The target is the UPF0102 protein SAMN05444391_1363 from Thermocrinis.

Target sequence: MSTSKKGRLFEELAVRYLESLGYRILCRNYHCRYSEIDIVAQDGSCLVFVEVKGSNTSCDPLEKVDKRKVQRLLACAEMFLQNHPADECRVDIIVVHKGRLSHIKGVELF

Starting minibinder sequence: SEAAYLALARAPIEMLKEVMSELSPEEGEELYLLFVNVLYKAAGGPSEASFRAVSKLERAYEEERRRKRRQ

Co-folded model of the target and the binder:
Amino acid sequence: MSTSKKGRLFEELAVRYLESLGYRILCRNYHCRYSEIDIVAQDGSCLVFVEVKGSNTSCDPLEKVDKRKVQRLLACAEMFLQNHPADECRVDIIVVHKGRLSHIKGVELF
Amino acid sequence: SEAAYLALARAPIEMLKEVMSELSPEEGEELYLLFVNVLYKAAGGPSEASFRAVSKLERAYEEERRRKRRQ
Repeated sequence: MSTSKKGRLFEELAVRYLESLGYRILCRNYHCRYSEIDIVAQDGSCLVFVEVKGSNTSCDPLEKVDKRKVQRLLACAEMFLQNHPADECRVDIIVVHKGRLSHIKGVELF
Repeated sequence: SEAAYLALARAPIEMLKEVMSELSPEEGEELYLLFVNVLYKAAGGPSEASFRAVSKLERAYEEERRRKRRQ
């Protein structure tokens, strides 16, 4: 199975998983000028920006978050918030690695 | 909710049926185990609902394995 098809499958699984937790899915693959947010969802009144990470057989799925990627994600999130104001927001990461899904809620992005 | 969990439980079976023919035996098993993990995780651990969902998934996986062998 190709890498891109695997990525789409993992994203679909992540969407279904979040829905099972009671999240409302607002948008998938939200494109802004410089970046993309995989999933935008609501956990109650909290707006949640979700990145889905899959890894092949390699390395460190908990790899340190790249500062440039963080800035691009936040810029994209800011654009979304202009049209969907929210009192609270957070970033979550869903990692699919070696037959396991991990949901990391509220990643610190300082 | 119960309805959202039941919808989740059906999705892995459908996904498996769609991609199984493209997978090696090892890839198929890995995907099956991922789906089992997700079903238990979404239920908050082992429960009657998750056992039923996993049982249905297991039967679907075994059926797809037999179908592939006949080809």

Every structure and outcome here is computed rather than measured, with each effect judged by comparing predicted interfaces.

Problem: What does E22V + L33Q do to the starting design, our first template?

Solution: The variant is predicted to bind far more weakly, with no reliable pose. In the template, E22 on helix 1 forms a salt bridge with target K5, while L33 on helix 2 only grazes target G99. Valine cannot pair with a charge, which may explain the loss, but either swap could contribute.

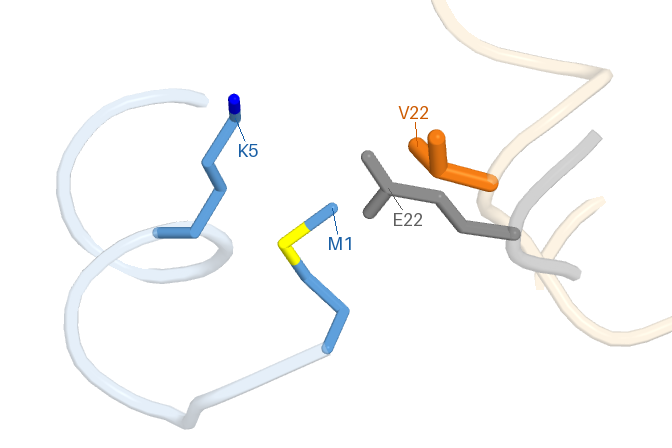
E22V beside target M1 and K5, with the old side chain gray, the new one orange and target residues blue. Here and below, any dashes link polar atoms that lie close in one sampled model; some don't hold up in repeat predictions, and the text doesn't count them.

Problem: How does M15I + N37Q fare, with one swap in each of the first two helices?

Solution: It is predicted to impair binding severely, and its placement is uncertain. Binder M15 rests on target L9 and E12, while N37 lies against target R100 and hydrogen-bonds to the backbone of L101. Isoleucine branches close to the main chain, and glutamine carries its amide one carbon farther out. Either could spoil a close fit.

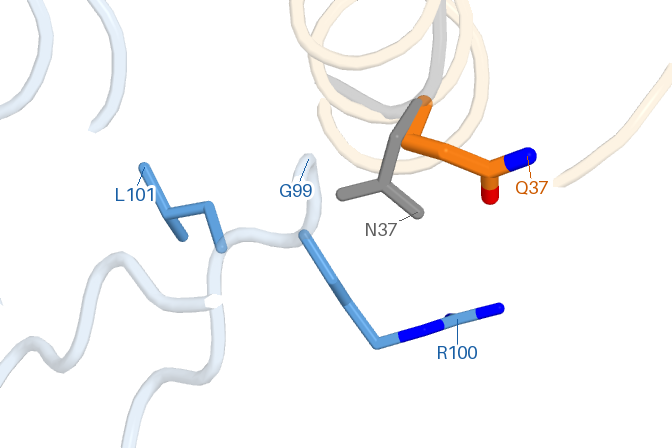
N37Q overlaid on the template's pose, near target G99, R100 and L101.

Problem: What follows from E30I, on helix 2?

Solution: This swap is predicted to be very harmful, leaving no dependable pose. E30 only brushes the target loop at K98 and G99. Its negative charge may still suit the nearby lysine, an attraction that isoleucine cannot offer.

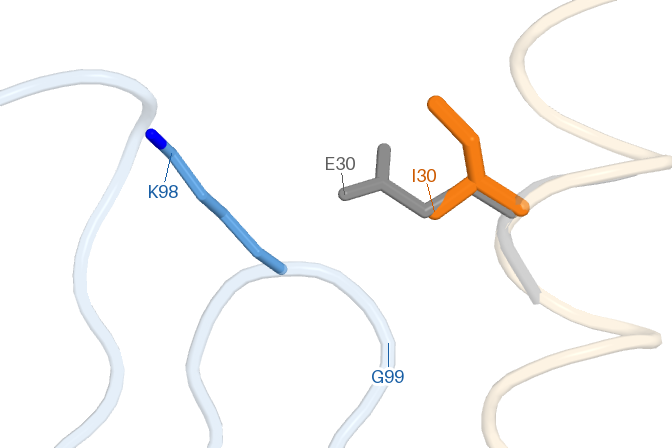
E30I overlaid on the template's pose, near target K98 and G99.

Problem: What happens with E22Q + E27K?

Solution: The pair is predicted to destabilize the complex greatly, and the binder has no clear placement. Glutamine keeps roughly the shape of E22 but lacks the charge that pairs with target K5. Binder E27 has no regular partner on the target. Both swaps make the binder more positive, which may be unwelcome near that lysine, though their effects cannot be separated.

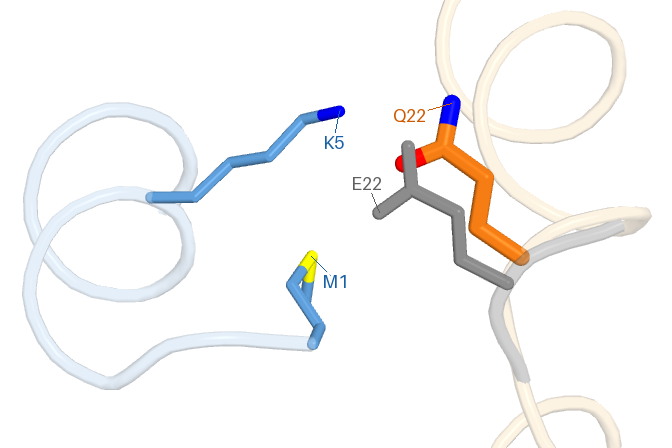
E22Q overlaid on the template's pose, near target M1 and K5.

Problem: What does M15V do on helix 1?

Solution: The variant is predicted to bind much worse, without a trustworthy pose. Valine is shorter than methionine and, like the isoleucine tried earlier, branched at its first side-chain carbon. Covering target L9 and E12 probably takes a long, flexible chain. Such branching is also less favorable in a helix.

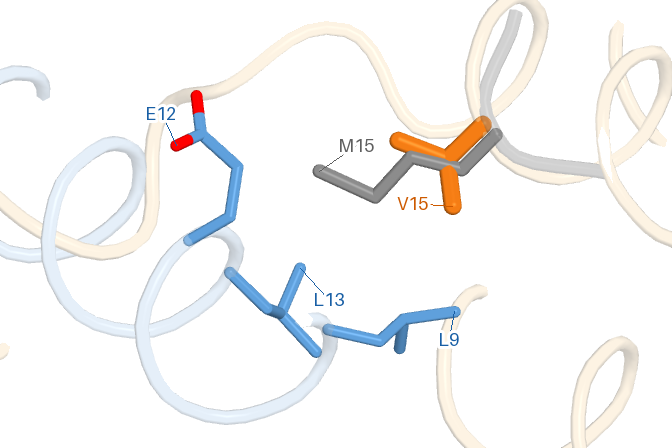
M15V overlaid on the template's pose, near target L9, E12 and L13.

Problem: How does E30K compare with the template?

Solution: It is predicted to impair binding sharply, and no pose is convincing. Lysine puts a positive charge where glutamate skims target K98 and G99. Since isoleucine also does badly here, the simplest inference is that losing the acid matters, with repulsion from K98 a possible extra cost.

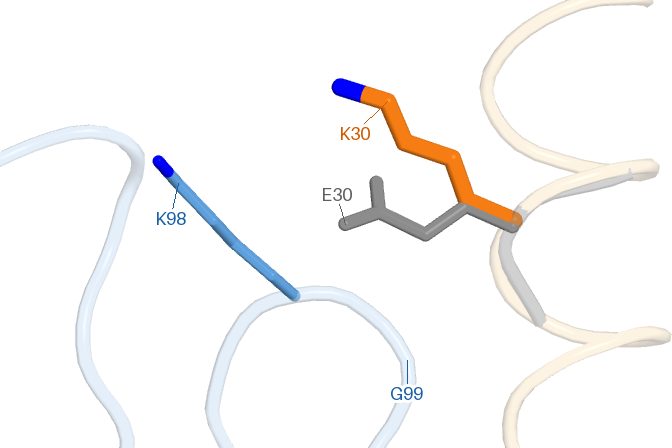
E30K overlaid on the template's pose, near target K98 and G99.

Problem: What is the effect of L23N, in the loop after helix 1?

Solution: Much weaker binding is predicted, with the pose left in doubt. Binder L23 nestles against target M1, one nonpolar side chain on another. Asparagine is smaller and polar, so it probably covers the methionine poorly.

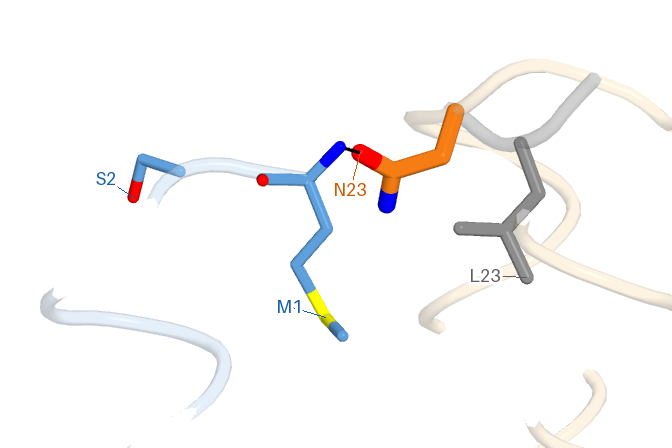
L23N beside target M1 and S2.

Problem: What should we expect from E27R?

Solution: This swap is predicted to destabilize the complex badly, and the binder finds no reliable position. E27 makes no lasting contact with the target, so contacts do not explain the result. Both variants with a positive residue here do poorly, hinting at longer-range repulsion from the target's lysine-rich N-terminal region.

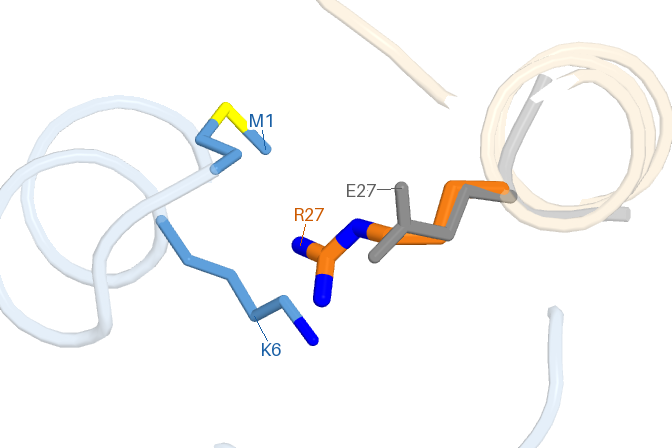
E27R overlaid on the template's pose, near target M1 and K6.

Problem: Where does F35W, on helix 2, leave the design?

Solution: It is predicted to bind far worse, with no well-defined pose. Binder F35 sits on target L9 and L13, a hydrophobic patch on a helix. Tryptophan remains aromatic, but its double ring may be too large for the space.

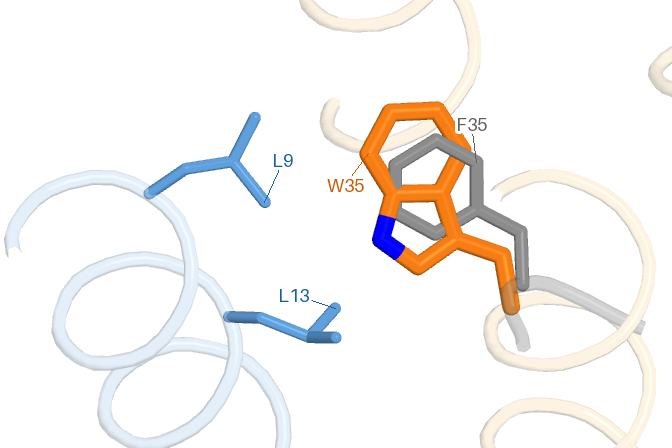
F35W overlaid on the template's pose, near target L9 and L13.

Problem: What comes of Y32F, also on helix 2?

Solution: The variant is predicted to bind much more tightly and becomes the template. Neither tyrosine nor phenylalanine touches the target consistently, so the gain has no direct explanation at the interface. The swap removes only a hydroxyl, which might let the ring settle better within the binder and steady its fold.

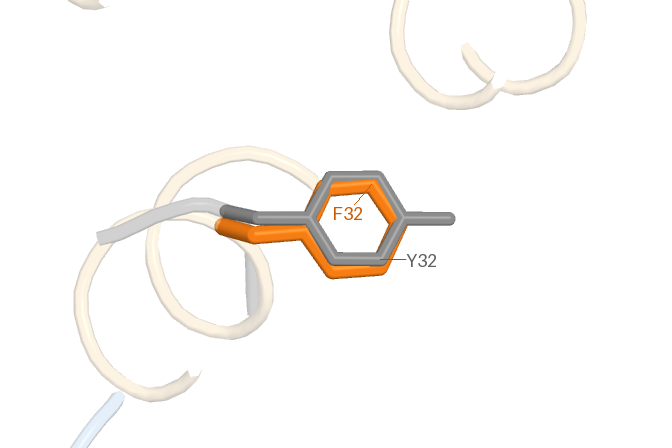
Y32F, with no target residue close enough to be drawn.

Problem: How does E22R + L31M fare on this template?

Solution: Together the swaps are predicted to be very harmful, and the pose becomes uncertain. Arginine puts a positive charge where E22 pairs with target K5. Binder L31 leans on target L9, and methionine changes the shape offered there. Charge reversal fits the earlier results at position 22, but L31M may share the responsibility.

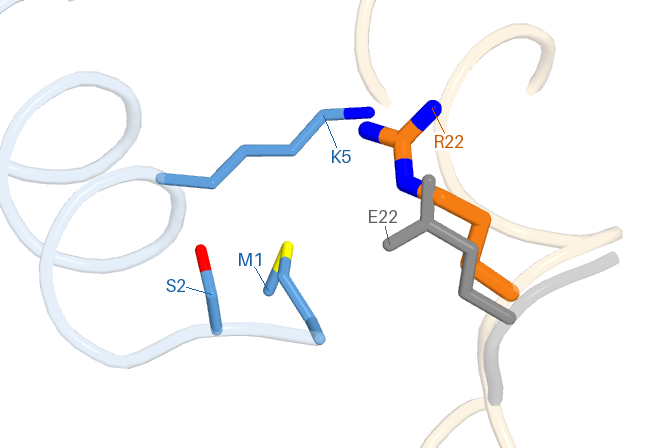
E22R overlaid on the template's pose, near target M1, S2 and K5.

Problem: What does V19L + K41L do?

Solution: It is predicted to impair binding greatly, leaving no credible pose. Binder V19 fits against target M1 and L9, where leucine may be too bulky. Binder K41 lies along target Y17 and L101. Lysine can bury its carbon chain while keeping its charged tip in water, which the shorter, branched leucine cannot copy. Neither swap is tested alone.

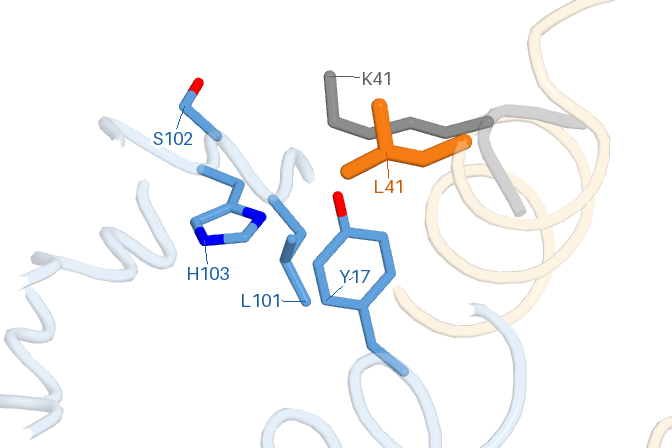
K41L beside target Y17, L101, S102 and H103.

Problem: What happens with L33N + F51Q, on helices 2 and 3?

Solution: The pair is predicted to improve binding, and the template now carries both swaps along with Y32F. N33 grazes target G99 just as leucine does, and position 51 has no persistent target contact before or after. The new feature lies elsewhere: binder E30 gains a hydrogen bond to the backbone of target G99. A subtle adjustment of helix 2 may allow it, though neither swap can be credited individually.

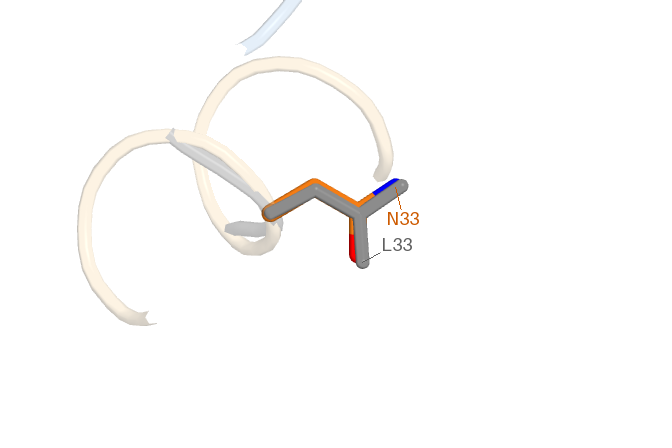
L33N, with no target residue close enough to be drawn.

Problem: How does V38M, on helix 2, turn out?

Solution: The variant is predicted to bind far more weakly, with no secure placement. Binder V38 tucks among target L13, Y17 and L101, where the target's helix and strand meet. Methionine is also hydrophobic, but its extra length probably crowds a site that valine already fills.

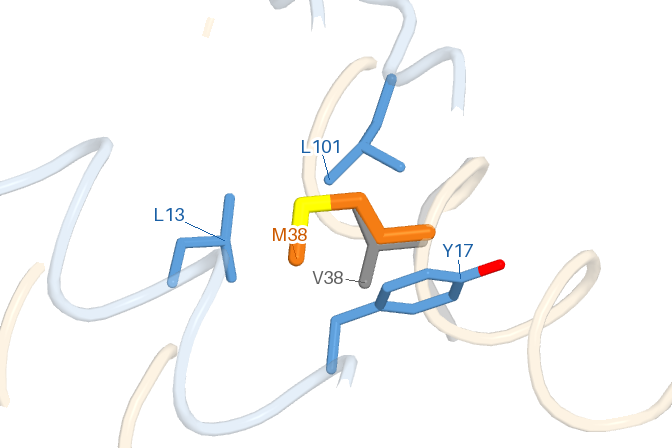
V38M overlaid on the template's pose, near target L13, Y17 and L101.

Problem: What is the result of A4Q + N33Y?

Solution: The combination is predicted to destabilize the complex strongly, and the binder shifts. In the template, A4 lightly touches target E19 and S20, and N33 skims target G99. Neither replacement holds a contact. Binder L8 loses its packing on target R16 and S20, gaining a backbone hydrogen bond to R16, which binder P12 now leans on. Binder M15 leaves target L13 and picks up target R8. Either larger side chain could cause the shift, and the new contacts apparently do not make up for the old.

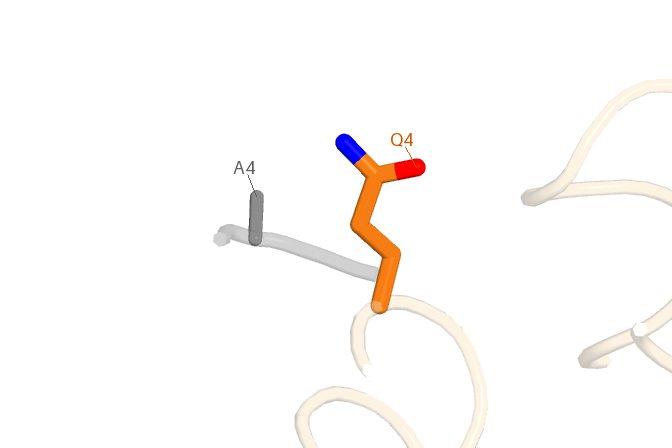
A4Q with the old binder overlaid on the new pose, and no target residue close enough to be drawn.

Problem: What does S1K + E22L do?

Solution: This variant is predicted to bind much worse, and its pose is unresolved. Binder S1 only just reaches target S20, while leucine at position 22 cannot form the salt bridge to target K5. All the variants that replace E22 do badly, which points to that charge pair, although each also carries a second swap.

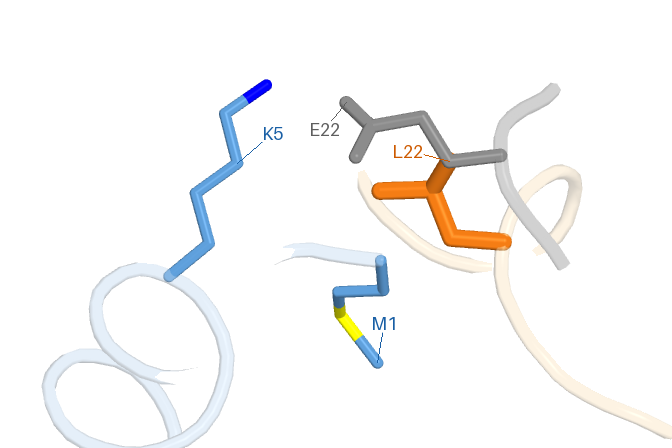
E22L beside target M1 and K5.

Problem: What follows from N37S, on helix 2?

Solution: It is predicted to be very harmful, with no dependable pose. Serine may be too short to lie against target R100 and reach the backbone of target L101. The variant with the longer glutamine also does poorly, albeit with a second swap, so asparagine's particular reach seems to matter.

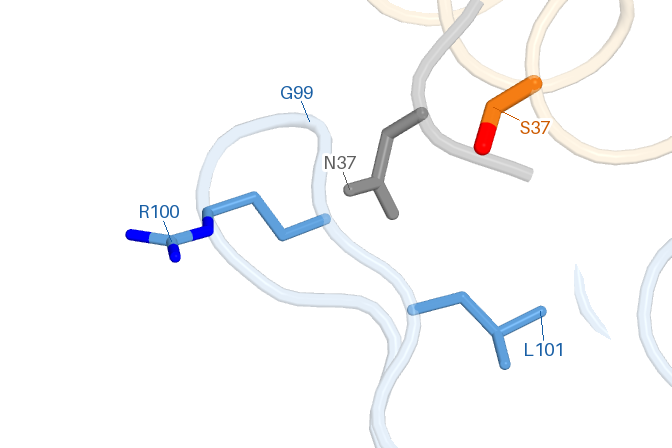
N37S beside target G99, R100 and L101.

The best design overall is Y32F + L33N + F51Q. It is predicted to bind far better than the start, with a confidently modelled interface.

Final sequence: SEAAYLALARAPIEMLKEVMSELSPEEGEELFNLFVNVLYKAAGGPSEASQRAVSKLERAYEEERRRKRRQ

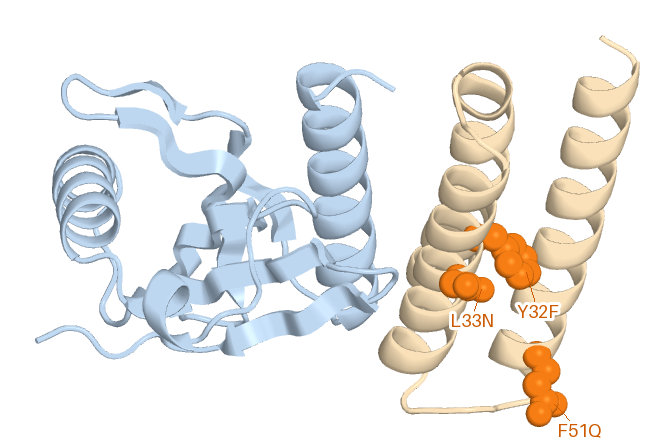
The final complex, with the target pale blue, the binder pale orange and the side chains changed from the start as orange spheres.

What, then, does this target want? The predictions favor a closely fitted hydrophobic center. Binder L34 spans target F10, L13, V96 and G99 to L101, though it is never varied. Beside it, phenylalanine at binder position 35 suits target L9 and L13, and a compact valine at 38 suits target L13, Y17 and L101. Binder K41 and A42 also cover target Y17. Along the target's helix and N-terminus, the favored design has leucine at 8, a flexible methionine at 15, valine at 19 and a nonpolar leucine at 23.

Around that center, the predictions favor well-placed polar groups: binder E22 for target K5, binder E30 for target K98 and the G99 backbone, and binder N37 for the backbone of target L101. They disfavor extra bulk at 35 or 38, a short branched residue at 15, a polar one at 23, a shorter one at 37, and losing the acids at 27, 30 and probably 22. The predicted gains come from leaving the main contacts intact and changing residues with little or no target contact: phenylalanine at 32, and asparagine at 33 together with glutamine at 51.